# Side-chain substitutions in a minibinder against a tRNA-splicing endonuclease

A helical phenylalanine, flanked by aliphatic and charged side chains, distinguished the site studied on the tRNA-splicing endonuclease (endA) of *Methanosarcina mazei*. Variants of a 102-residue helical minibinder were ranked against this target. All structures and binding effects described here were predicted by computation, and none was measured at the bench.

Target sequence: MNLLKTQLKGDRVLAGKEAVAELYKTGYFGRPKDDGLELSLVEAAYLQSRGKLDIELEGKLLGFRAFFEQASLRQQNFELKYIVYKDLKERGYYVQPSAADFRVYPRGSHPGKSAAKIFVHVLSERQPLSVKLLQESVASAENVHKQFILAVVDEESDLTFYEIKSASPKGEMPEPFPAVKADATFLEDRVIAWDAEASGALYSRGFYGKMLDPERLQLSLVESLYLFSRGVIVVRDRKGKIFSFDEFVEKASEIEGSFLRKYSAYKALRDSGHVVKTGFKFGTHFRVYRKVESIEKIPHSEYLVNVIPEDYEFRLPVMSGAVRLANSVRKRMLFAVEKGEEVEYLDIGRVKM

Starting binder sequence: SPEIQEEIQKLLKEIQDLAKRIKELAEKAKELGDPEAAKRVEMLAELVRALAMIIKEFLERLMYTGNEVLLELAKQMIKRLEQRVKRLEQQVKELEQRAEEG

In the starting model, binder residues I54 and F58 of helix 2 and M77 of helix 3 surrounded that phenylalanine, target F245. Salt bridges linked binder E57 to target R230, and binder R80 and R84 to target D246. Each trial applied script-chosen substitutions to the best binder so far, termed the template, and was judged against it.

## Trial 1: N67V

N67V altered a binder loop residue that only grazed target K181. The variant underperformed in silico by a wide margin and could not be placed confidently on the target. A branched, nonpolar side chain may have suited the loop less well than a small polar one.

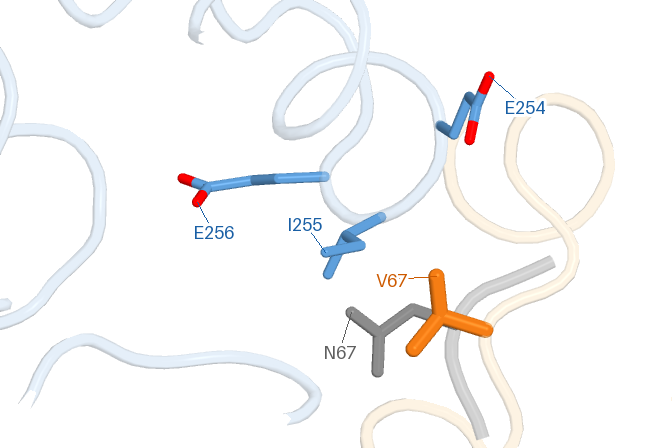
N67V with the template overlaid on the variant's pose, showing the old side chain in gray, the new one in orange, and target E254, I255 and E256 in blue. Throughout, dashed lines are the polar contacts of just the one model drawn; the text follows the consensus of the predictions, so the two can differ.

## Trial 2: E57D/R80H

E57D/R80H changed two charged binder residues: E57 had paired with target R230, while R80 had paired with target D246 and hydrogen-bonded to S244. Together the substitutions were expected to hurt severely, and no reliable binding mode emerged. Both new side chains were shorter, and histidine is mostly neutral, so either might have broken a salt bridge.

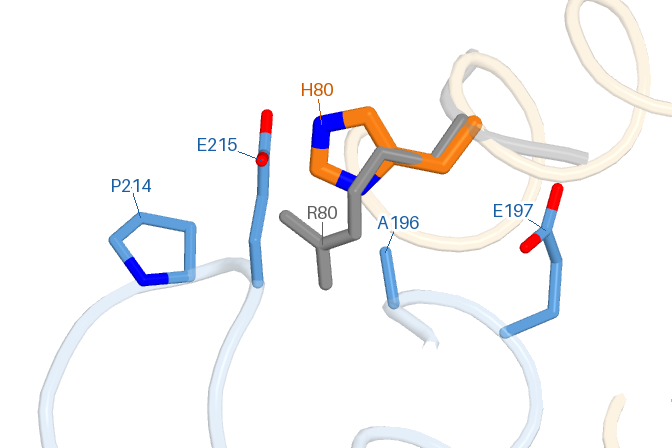
R80H, with the template overlaid on the variant's pose, near target A196, E197, P214 and E215.

## Trial 3: N67E

N67E put an acid in place of the loop asparagine at the fringe of target K181. This design fell far below the template in silico, and its position on the target was uncertain. Negative charge near the lysine was evidently insufficient, perhaps because glutamate's length fitted the loop poorly.

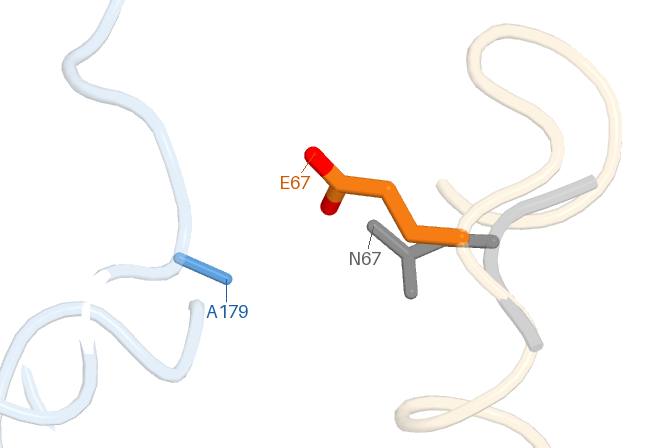
N67E beside target A179, with the template superposed on the variant's pose.

## Trial 4: L73Q

In binder helix 3, L73Q replaced a leucine that rested against target I242. The substitution was expected to hurt greatly, leaving no dependable model of the complex. A polar amide was probably a poor partner for the isoleucine's hydrocarbon surface.

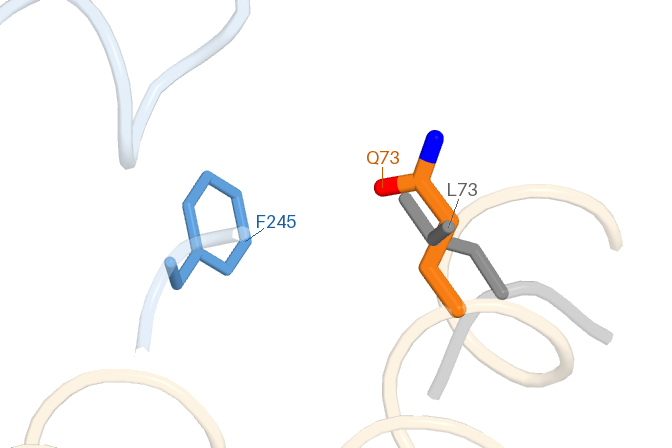
L73Q beside target F245, with the template superposed on the variant's pose.

## Trial 5: L51G

L51G removed a helix 2 side chain that lay against target D246 and V249. In silico, the variant underperformed heavily and lacked a well-defined placement. Glycine offers little packing surface and tends to destabilize helices, and either property could have been responsible.

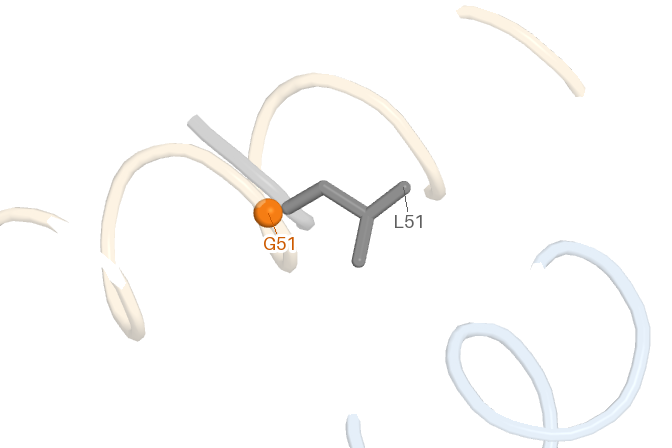
L51G, with the template overlaid on the variant's pose and no target residue near enough to draw.

## Trial 6: N67D

N67D exchanged the loop asparagine, in marginal contact with target K181, for an acid of similar shape. The variant outperformed the starting design in silico and became the template.

Binder D67 lay against target K181 and formed a salt bridge with it. Binder L70 also gained contact with that lysine, whereas T65 lost it, and binder F58 lost a backbone hydrogen bond to target S229. Given the valine and glutamate results, aspartate probably helped by adding charge while preserving asparagine's compact geometry.

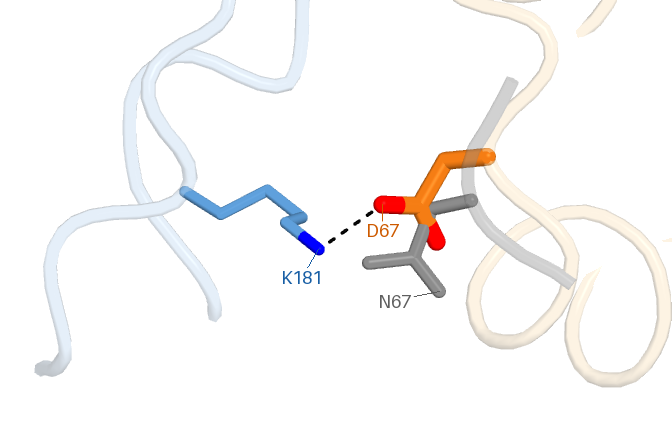
N67D and target K181.

## Trial 7: L47W/V69N

L47W/V69N enlarged binder L47, which brushed target V249 and L260 from helix 2, and made V69 of helix 3 polar; that valine had no persistent target contact. The pair was expected to hurt substantially. With no trustworthy arrangement of the chains, neither crowding by tryptophan nor asparagine's low helix propensity could be singled out as the cause.

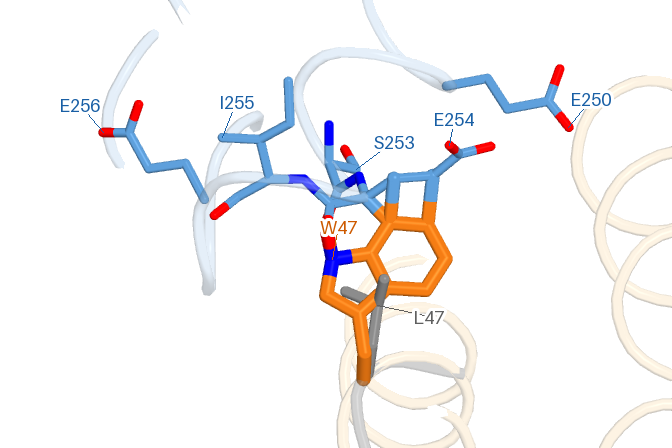
L47W, with the template overlaid on the variant's pose, near target E250, S253, E254, I255 and E256.

## Trial 8: R80Y

R80Y replaced the helix 3 arginine that, in this template, bridged to target D246 and E247. The design underperformed sharply in silico, and its docking was unresolved. Neutral tyrosine presumably could not stand in for a cation facing these acids, a reading consistent with E57D/R80H.

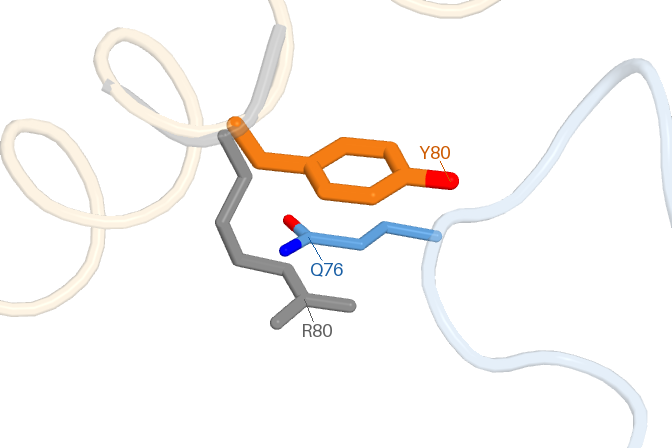
R80Y beside target Q76, with the template superposed on the variant's pose.

## Trial 9: I54L

I54L swapped the helix 2 isoleucine touching target L225 and F245 for its isomer. Conservative as it was, the substitution was expected to hurt badly, and no convincing complex was obtained. Since size and hydrophobicity hardly changed, the position appeared sensitive to side-chain shape.

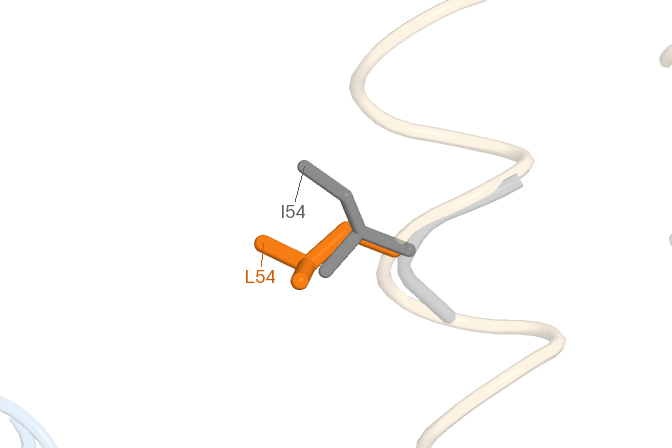
I54L, with the template overlaid on the variant's pose and no target residue within drawing range.

## Trial 10: E57D/D67Y

E57D/D67Y altered the binder acids paired with target R230 and K181, respectively. The variant underperformed the template by a large margin in silico and had no secure placement. Tyrosine removed the loop residue's charge, and aspartate at position 57 may have fallen short of its partner, but the effects were not separated.

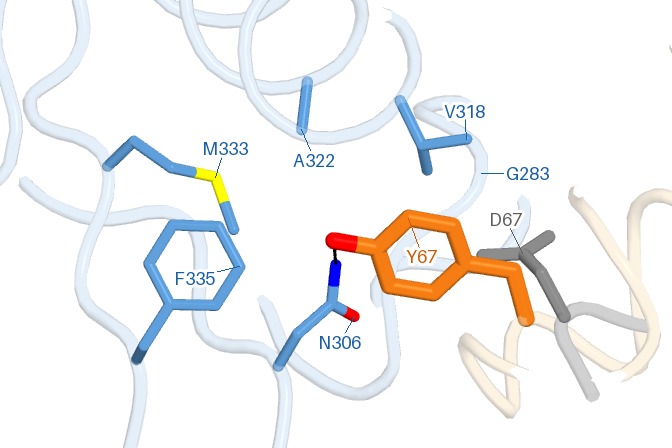
D67Y, with the template overlaid on the variant's pose, among target G283, N306, V318, A322, M333 and F335.

## Trial 11: A50F/V69F

A50F/V69F introduced aromatic rings at binder A50, which touched target L260 from helix 2, and at V69, which had no stable partner on the target. The combination was expected to help, and both substitutions entered the template.

Binder F50 reached across target L225, V249, L260 and Y263, while binder F69 met target K181 and I242. Elsewhere, binder I55 gained contact with target F245, and binder R80 hydrogen-bonded to target S244. The rings plausibly buried nonpolar surface beyond the reach of the smaller residues, although neither was tested alone.

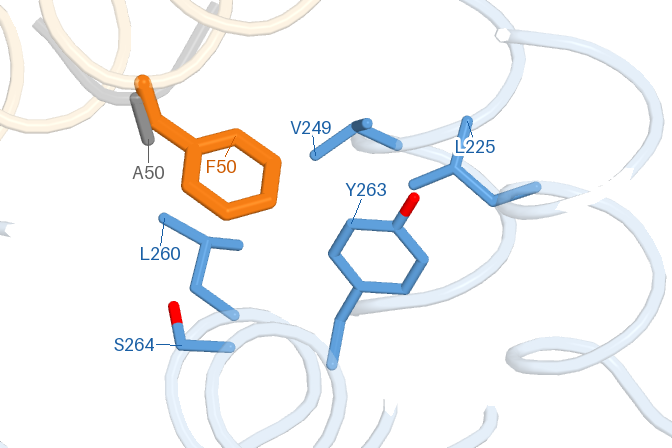
A50F among target L225, V249, L260, Y263 and S264.

## Trial 12: I54F

I54F placed a ring where binder I54 met target L225 and F245. It underperformed drastically in silico, and the resulting pose was too uncertain to interpret. As with leucine, hydrophobicity apparently could not compensate for losing isoleucine's particular fit.

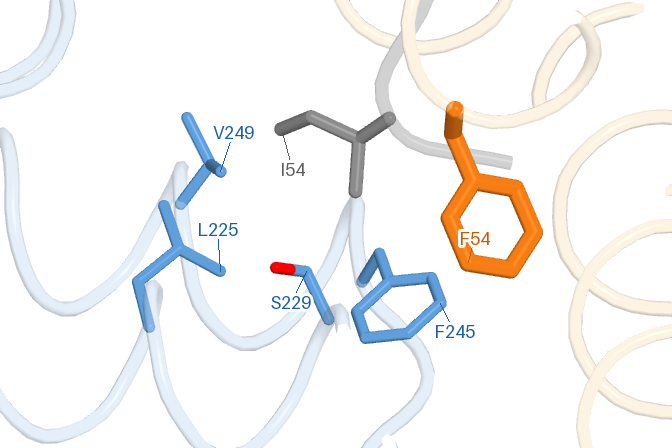
I54F with target L225, S229, F245 and V249.

## Trial 13: E46R/M77F

E46R/M77F reversed the charge of binder E46, a helix 2 residue without lasting target contact, and replaced the methionine lying against target F228, S244 and F245. This variant outperformed the template in silico, so both substitutions were carried forward.

Binder R46 formed a salt bridge with target E338. Binder F77 retained the contacts with target S244 and F245, though not F228, and binder R80 now also leaned on S244. The gain could have come from the new charge pair, the more rigid side chain at position 77, or both.

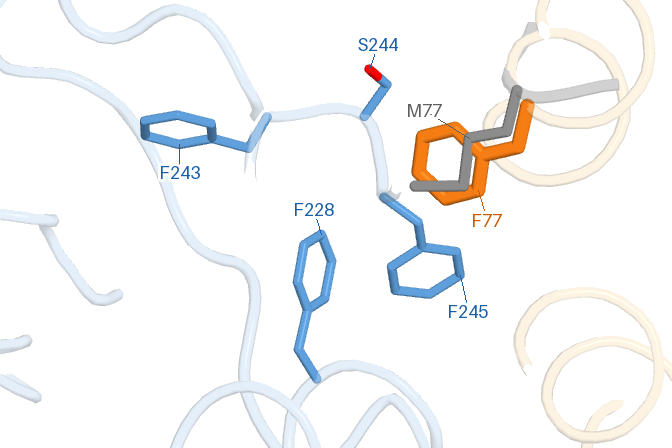
M77F with target F228, F243, S244 and F245.

## Trial 14: I54W

I54W introduced tryptophan in place of the isoleucine facing target L225 and F245. The substitution was expected to hurt and was not retained.

Binder W54 kept those contacts and extended to target V249, L260, Y263 and K267, while binder R46, L47 and R49 gained contacts of their own. However, binder F50 lost its hold on target L225, V249 and Y263. The two rings seemed to compete for one patch. Tryptophan's wider reach may have partly offset the loss of isoleucine's fit, as leucine and phenylalanine had cost their own templates more.

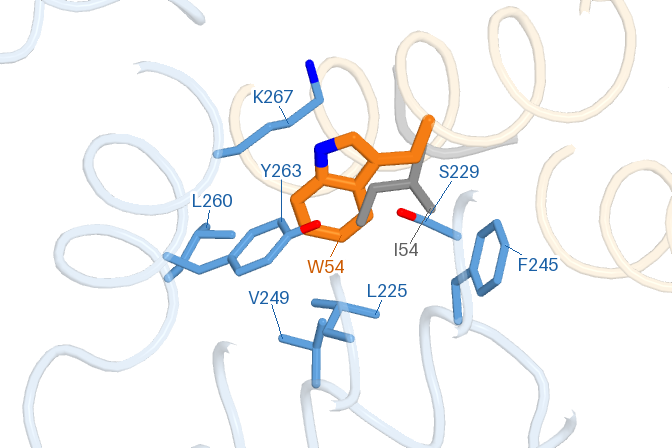
I54W among target L225, S229, F245, V249, L260, Y263 and K267.

## Trial 15: L70D

L70D substituted an acid for the helix 3 leucine resting on target K181. The design underperformed in silico, leaving the template unchanged.

Binder D70 formed a salt bridge with the lysine, but binder D67 and F69 no longer nestled against it. New contacts from binder I54, E57 and F58 to target Y263, K267 and G231, respectively, did not make up the deficit. With D67 already supplying a countercharge, nonpolar cover for the lysine was probably worth more than another acid.

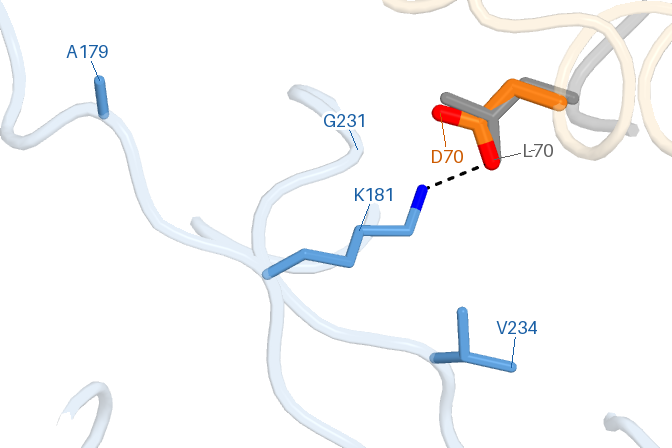
L70D with target A179, K181, G231 and V234.

## The E46R/A50F/N67D/V69F/M77F design

The best design overall, reached in trial 13, carried E46R/A50F/N67D/V69F/M77F. It far outperformed the starting binder in silico, and its interface was predicted with confidence.

Final binder sequence: SPEIQEEIQKLLKEIQDLAKRIKELAEKAKELGDPEAAKRVEMLARLVRFLAMIIKEFLERLMYTGDEFLLELAKQFIKRLEQRVKRLEQQVKELEQRAEEG

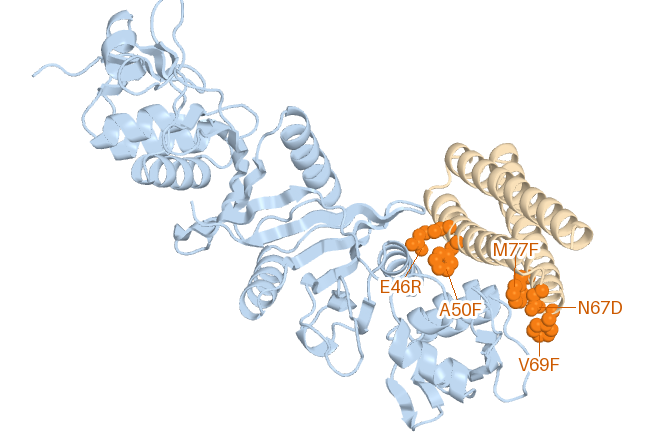
The whole final complex, with the target in pale blue, the binder in pale orange and the side chains that differ from the start as orange spheres.

The predictions favored a closely fitted hydrophobic center. Binder L51, I54, I55, F58 and F77 surrounded target F245, binder F50 covered the patch around target L260 and Y263, and binder F69 and L73 met target I242. Isoleucine was preferred to every alternative tried at position 54, whereas the phenylalanines at 50, 69 and 77, like R46, were supported only as members of pairs.

Around this center, the models favored complementary charges of suitable length: binder R80 and R84 opposite target D246, E247 and E250, binder E57 opposite target R230 and K267, and binder R46 opposite target E338. Target K181 was best served by a short acid at binder position 67 with nonpolar neighbors at 69 and 70. The predictions argued against glycine at 51, reshaping 54, valine or glutamate at 67, polar replacements at 70 or 73, and removing the positive charge at 80.